Designing a minibinder against a Gloeocapsopsis tetratricopeptide repeat protein

The target is a tetratricopeptide repeat protein from Gloeocapsopsis.

Target sequence: MLNEQAKLAKIVNSLQEIDRCNQTIQLDPSSAIAYYNRAQTYERLGEKAAAIADYNQAIRLNTNYTEAYYNRGLAYVDLGHKKQALQDFRAAAKLFFAKGDIENYQTAKSLCQEIHQLKTLNNDNNSSPIVENMFSATVN

Starting binder sequence: MTLEEQLEALFATGDKSPETIKKMLKLIIAQWAEARVLYAAIIARPGSGSAEARRRRLQRNRARIRGEIQRVKALL

Predicted complex (target, then binder):
């Protein structure tokens, strides 16, 4: 009972965050950050298609948006779109390396390796332990 | 029934169960898909004669959705 009420309150907070992002985008339609933030909020709501659409827009507005590539890659893993996820993790790794962010560069590279292993293991089931671990990672 | 009418029907039941509140929230999320389409059309052709009508509809939709969120928040 209390856990369900807390979940519903978090959904309401996410809807209010989307409204704030909508206002920011209305005032500045070229704000890659506002699209990225709205994508993150849609992802928390489980709205993967809406999240990917907003990541696409953030990347179109800033082709070097490292975090948008990385998090779109995670969304593609959740959807089972391995090719698209690999492309995004490689783009993110390249950009992390260019920034000197070695920790996140190594994380993005290891995700590419895990996706190859998941291809072999995923023939057994659809769940992905790597996705669970990724949500506990400190990458923004 | 429109998404707006479906939501009003749920409010009219007086049901505050988590299941019904979840249905209300899903209807609110679906209404935002409509608003995104209006916004994309405005951005694509900002000076067109129909863009003003789309802006007015978008503002009405956002104001209504904001109110719906507050109504659901009040049930929690």
């Amino acid at each position: 009972m209390l856990n369900e009420q807390a979940k519903l309150a978090k959904i309401v907070n996410s809807l209010q965050e989307i409204d704030r992002c909508n206002q920011t985008i209305q005032l500045d339609p070229s704000s890659a950050i506002a699209y990225y933030n709205r994508a993150q909020t849609y992802e928390r709501l489980g709205e993967k298609a809406a999240a990917i659409a907003d990541y696409n827009q953030a990347i179109r507005l800033n082709t070097n948006y490292t975090e948008a590539y990385y998090n779109r890659g995670l969304a593609y893993v959740d959807l089972g779109h391995k090719k698209q996820a690999l492309q995004d993790f490689r783009a993110a790794a390249k950009l992390f390396f260019a920034k000197g962010d070695i920790e996140n560069y190594q994380t993005a590279k290891s995700l590419c390796q895990e996706i190859h292993q998941l291809k072999t293991l995923n023939n057994d089931n659809n769940s992905s332990p790597i996705v669970e671990n990724m949500f506990s990672a400190t990458v923004n | 029934m429109t998404l707006e009418e479906q939501l009003e029907a749920l409010f009219a039941t007086g049901d505050k169960s988590p299941e019904t509140i979840k249905k209300m929230l899903k209807l609110i999320i679906a209404q935002w898909a409509e608003a995104r389409v209006l916004y994309a059309a405005i951005i694509a052709r900002p000076g067109s004669g129909s863009a003003e009508a789309r802006r007015r509809r978008l503002q009405r939709n956002r104001a209504r959705i904001r109110g719906e969120i507050q109504r659901v928040k009040a049930l929690l």

All structures and binding outcomes described here are computed predictions, not measurements.

1. The first mutant changes binder Ile28 to Met. In the parent, which is the starting design, this helix 2 residue only grazes target Leu15. The swap is predicted to be severely damaging, and no reliable bound pose emerges. So light a contact does not explain the loss, though the branched isoleucine may support the binder's own packing.

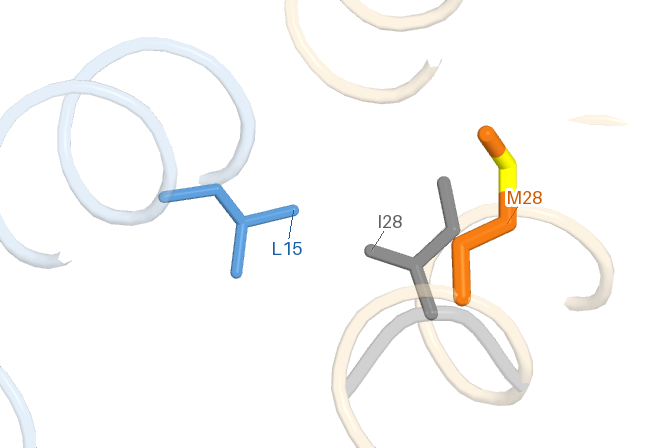
Ile28 to Met, overlaid on the parent's pose, with the old side chain in gray, the new one in orange and target Leu15 in blue. These views use one predicted model apiece and draw its polar contacts as dashes; the description keeps to bonds found in a majority of the models.

2. Two swaps in binder helix 3 come together, Arg62 to Leu and Arg66 to Tyr. Arg62 rests against target Asn22 and hydrogen bonds to target Gln26, while Arg66 forms a salt bridge with target Asp19. The pair is predicted to be highly damaging, leaving the binder's placement uncertain. Uncharged, greasier side chains probably suit this polar patch poorly, but neither swap can be blamed alone.

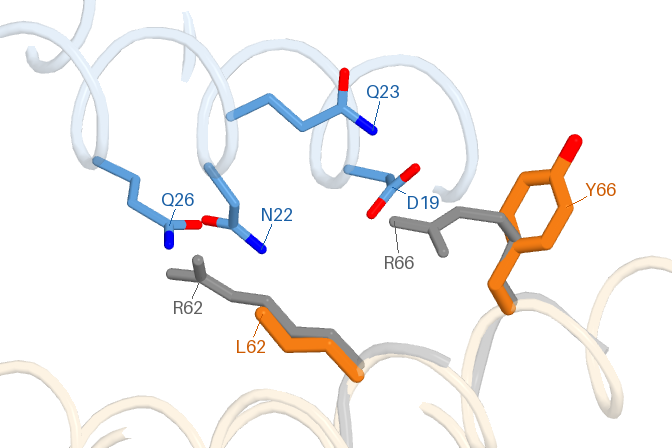
Arg62 to Leu and Arg66 to Tyr, overlaid on the parent's pose near target Asp19, Asn22, Gln23 and Gln26.

3. Binder Arg36 to Asp reverses the charge of a helix 2 residue that brushes target Arg38, Tyr42 and Ala50. This is predicted to be strongly damaging, with no dependable complex. The arginine's faint contacts offer little explanation, so the cost may lie in aspartate itself, which favors helices poorly.

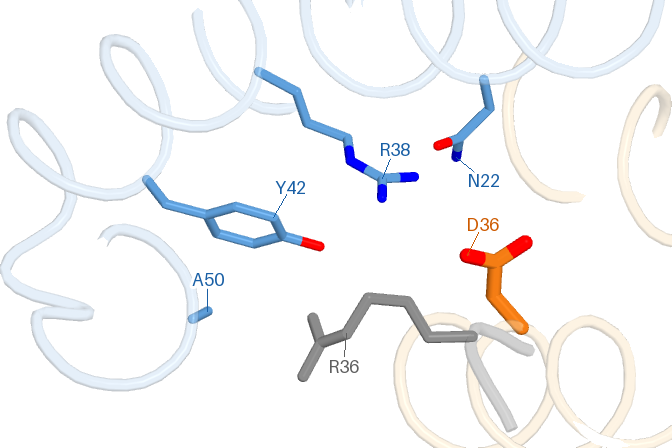
Arg36 to Asp, overlaid on the parent's pose near target Asn22, Arg38, Tyr42 and Ala50.

4. In binder helix 3, Val72 to Glu replaces a small residue in slight contact with target Val12. The mutant is predicted to be very damaging and cannot be placed with confidence. A longer, charged side chain may fit badly beside this hydrophobic surface.

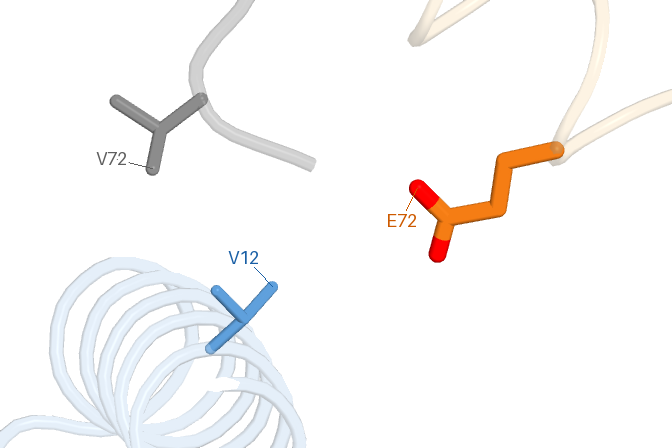
Val72 to Glu, overlaid on the parent's pose beside target Val12.

5. Binder Arg66 to Lys alters the residue that pairs with target Asp19. The swap is predicted to be tolerated, with no clear change, and is not carried forward. Lys66 still touches Asp19, without the salt bridge. Binder Arg62 moves its hydrogen bond from target Gln26 to Gln23, binder Ile29 gains target Leu45, and packing against target Gln16 and Ala9 is lost. The retained positive charge may suffice, or these shifts may offset one another.

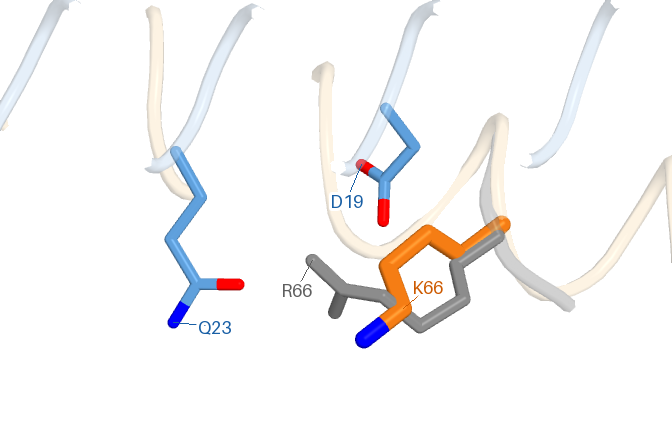
Arg66 to Lys, with target Asp19 and Gln23.

6. This mutant combines binder Arg66 to Tyr with Lys73 to Tyr. The arginine bridges to target Asp19, and the lysine lies against target Val12. Together the swaps are predicted to be severely damaging, and no trustworthy pose results. Both mutants containing Tyr66 fare badly, which casts suspicion on an aromatic ring facing Asp19, although neither isolates it.

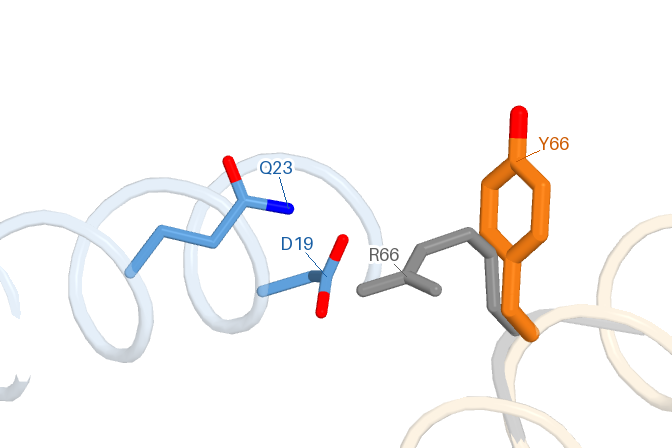
Arg66 to Tyr, overlaid on the parent's pose near target Asp19 and Gln23.

7. Binder Tyr39 to Val, in helix 2, accompanies Ile69 to Leu, in helix 3. Tyr39 contacts target Ile25, and Ile69 sits against target Leu15 and Gln16. The combination is predicted to be damaging. Leu69 keeps both partners, whereas Val39 has no lasting contact with the target, so lost reach at position 39 is a plausible cause. Binder Lys22 gains a salt bridge to target Glu4 and contacts with target Leu8 and Phe135, evidently without making up the difference.

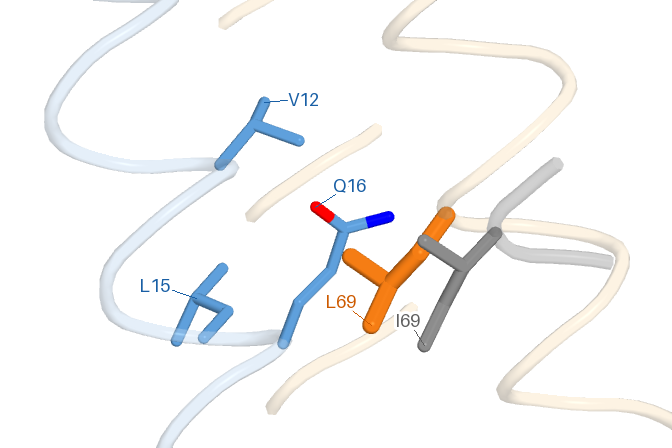
Ile69 to Leu, with target Val12, Leu15 and Gln16.

8. Binder Val72 to Leu keeps a hydrophobic residue where valine skims target Val12. It is predicted to be highly damaging, with no convincing bound arrangement. Charge alone therefore cannot explain this position's sensitivity, and valine's compact shape may be what matters.

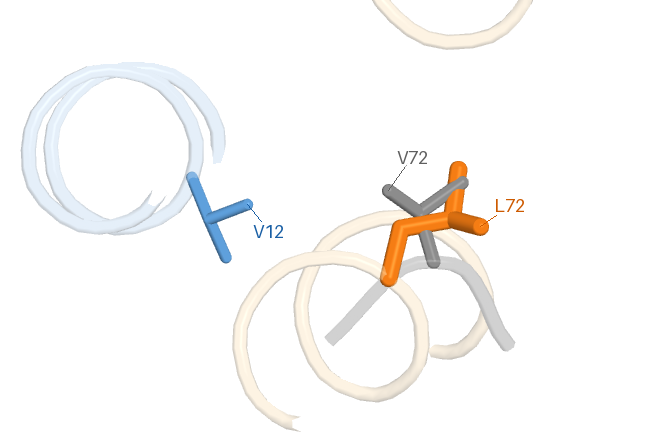
Val72 to Leu, overlaid on the parent's pose beside target Val12.

9. Binder Val72 to Tyr puts an aromatic ring at the same light contact with target Val12. This swap is also predicted to be severely damaging, and the pose is unresolved. Glutamate, leucine and tyrosine are all larger than valine, suggesting that room is limited here.

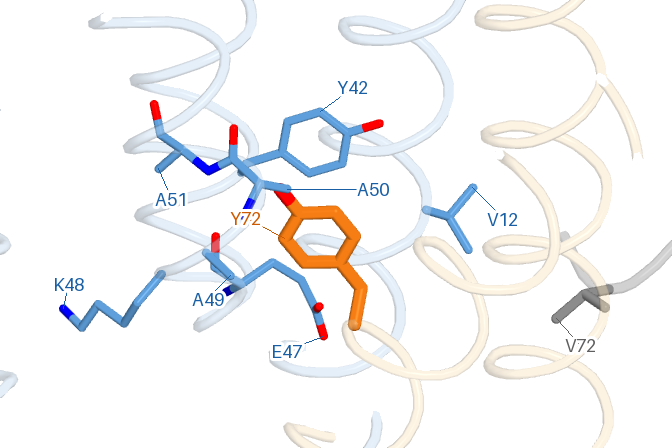
Val72 to Tyr, overlaid on the parent's pose, with target residues including Val12, Tyr42 and Glu47.

10. Binder helix 2 takes two swaps, Lys22 to Phe and Arg36 to Gly. Lys22 only just reaches target Leu8, and Arg36 lightly meets target Arg38, Tyr42 and Ala50. Predicted to be strongly advantageous, this mutant becomes the parent. Phe22 nestles against target Leu8 and Ile11, while Gly36 makes no stable contact. Binder Trp32 now hydrogen bonds to the backbone of target Leu15 and, through its own backbone, to target Tyr42. Binder Ile29 gains target Leu45, and binder Arg62 loses its bond to target Gln26. The ring probably extends the hydrophobic interface, and removing Arg36 may ease crowding or repulsion near target Arg38, but the contributions cannot be separated.

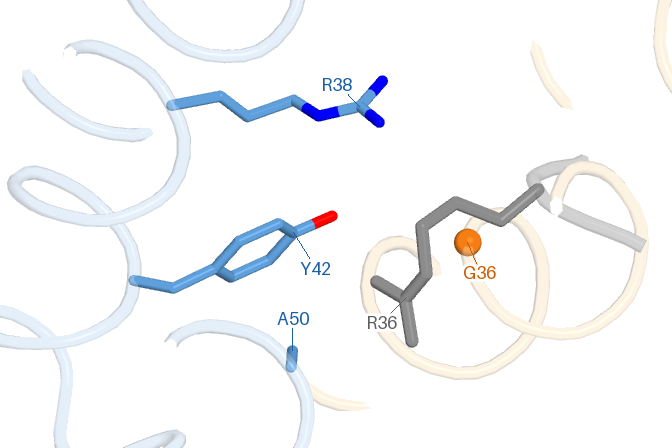
Arg36 to Gly, with target Arg38, Tyr42 and Ala50.

11. Binder Ile28 to His changes a residue that, in the new parent, packs against target Leu15. The effect is predicted to be very damaging. His28 still meets Leu15, but binder Trp32 loses its hydrogen bond to that residue's backbone, and binder Tyr39 loses its packing and hydrogen bond with target Tyr35. Taken with the methionine result, this suggests that isoleucine's shape helps seat helix 2.

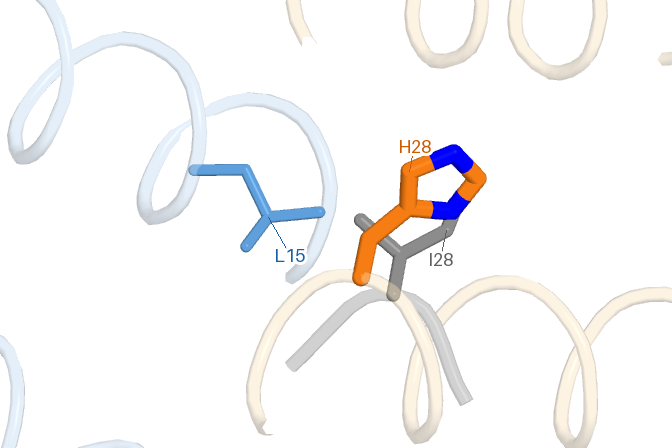
Ile28 to His, with target Leu15.

12. Early in binder helix 2, Pro18 to Ser replaces a residue in marginal contact with target Glu4 and Leu8. Serine is predicted to be tolerated, making no real difference, and the parent keeps proline. The same faint contacts persist, so this edge of the interface probably contributes little.

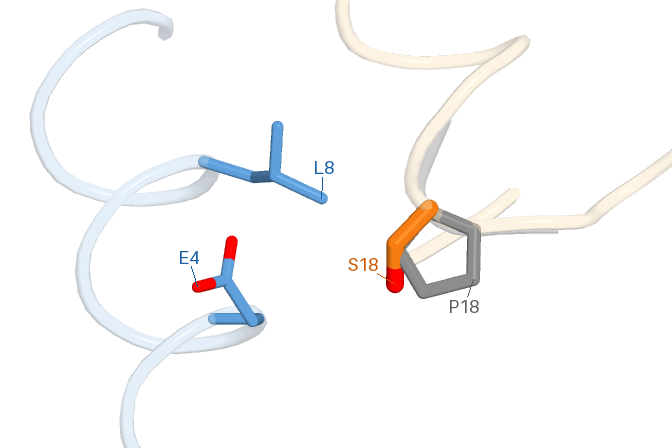
Pro18 to Ser, with target Glu4 and Leu8.

13. Binder Tyr39 to Glu replaces a ring that lies against target Ile25 and Tyr35 and hydrogen bonds to the latter. The swap is predicted to be advantageous and is carried forward. Glu39 trades those contacts for a salt bridge with target Arg38. Pairing with that charge appears to be worth more than the aromatic packing, and the earlier valine offers neither.

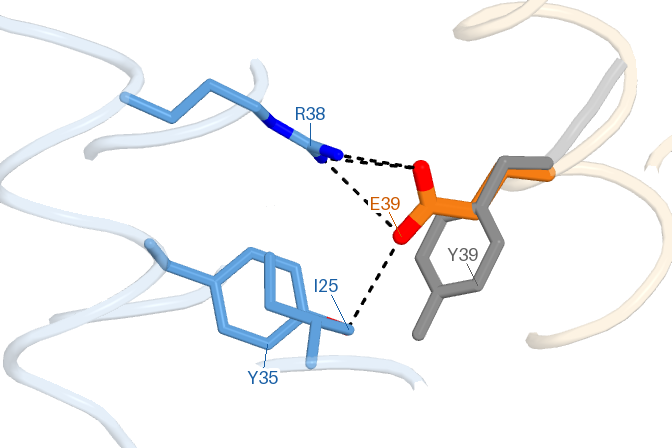
Tyr39 to Glu, with target Ile25, Tyr35 and Arg38.

14. Binder Glu39 to Tyr is paired with Leu76 to Glu. Glu39 bridges to target Arg38, while Leu76, at the binder's C terminus, touches target Leu8 and hydrogen bonds through its backbone to target Gln5. The result is predicted to be severely damaging, without a credible pose. Earlier parents carry Tyr39 and still dock in the models, so a charge beside hydrophobic Leu8 probably adds to the cost of losing the salt bridge.

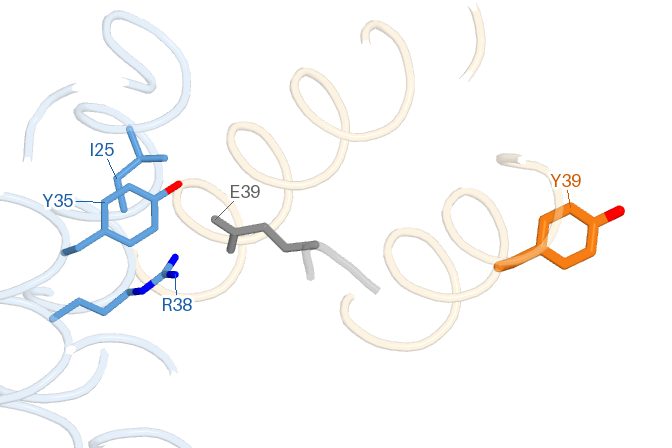
Glu39 to Tyr, overlaid on the parent's pose near target Ile25, Tyr35 and Arg38.

15. Binder Ile28 to Lys and Leu76 to Ile alter the contact with target Leu15 and those with target Gln5 and Leu8, respectively. These swaps are predicted to be highly damaging, and the binding geometry is uncertain. Lys28 is the likelier cause, given that position's sensitivity, but a cost from Ile76 cannot be excluded.

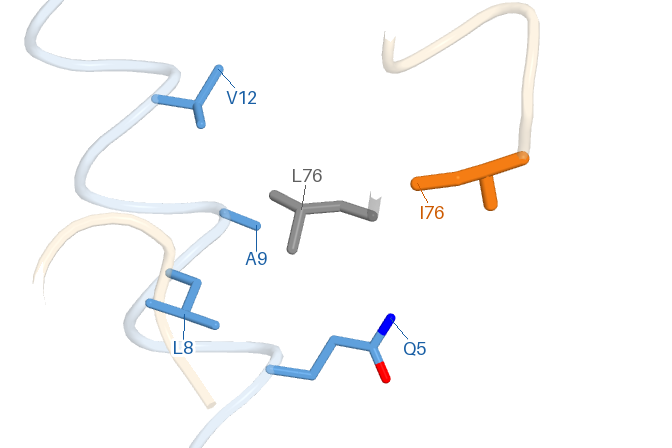
Leu76 to Ile, overlaid on the parent's pose near target Gln5, Leu8, Ala9 and Val12.

16. Binder Ala33 to Lys lengthens a helix 2 side chain that scarcely reaches target Tyr42, Glu47 and Ala50. Lysine is predicted to be advantageous, and the swap is kept. Lys33 lies along target Glu47 and forms a salt bridge with it, which likely explains the gain. Binder Ile69 and Leu76 pick up target Gln16 and Ala9, respectively, while binder Ile29 leaves target Leu15 and binder Trp32 loses its packing and hydrogen bond with target Tyr42.

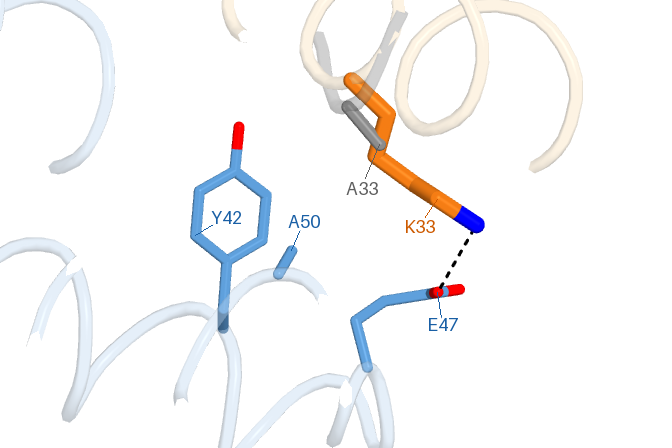
Ala33 to Lys, with target Tyr42, Glu47 and Ala50.

The best design carries Lys22 to Phe, Ala33 to Lys, Arg36 to Gly and Tyr39 to Glu. It is predicted to be far better than the start, and its interface is modelled with confidence.

Final binder sequence: MTLEEQLEALFATGDKSPETIFKMLKLIIAQWKEAGVLEAAIIARPGSGSAEARRRRLQRNRARIRGEIQRVKALL

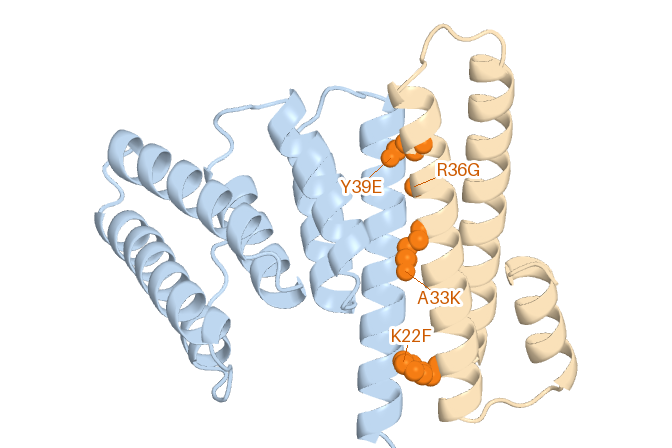
The final complex, with the target in pale blue, the binder in pale orange and side chains that differ from the start as orange spheres.

The predictions favor a binder that covers the target's hydrophobic stripe of Leu8, Ile11, Val12, Leu15 and Ile18. Binder Ile21, Phe22, Leu25, Ile28, Trp32, Ile69 and Leu76 supply the aliphatic and aromatic surface, with Trp32 adding a hydrogen bond to the target backbone. Beyond that stripe, they favor complementary charges: lysine at binder position 33 for target Glu47, glutamate at 39 for target Arg38, and arginine or lysine at 66 for target Asp19. Binder Phe22 and Gly36 are supported only as a pair.

They also favor keeping binder Ile28 and Val72, where every replacement tried is predicted to be very damaging despite the modest contacts these residues make. Aspartate at binder position 36 is best avoided. On the weaker evidence of paired swaps, so are valine at 39, leucine at 62, tyrosine at 66 or 73, and glutamate at 76.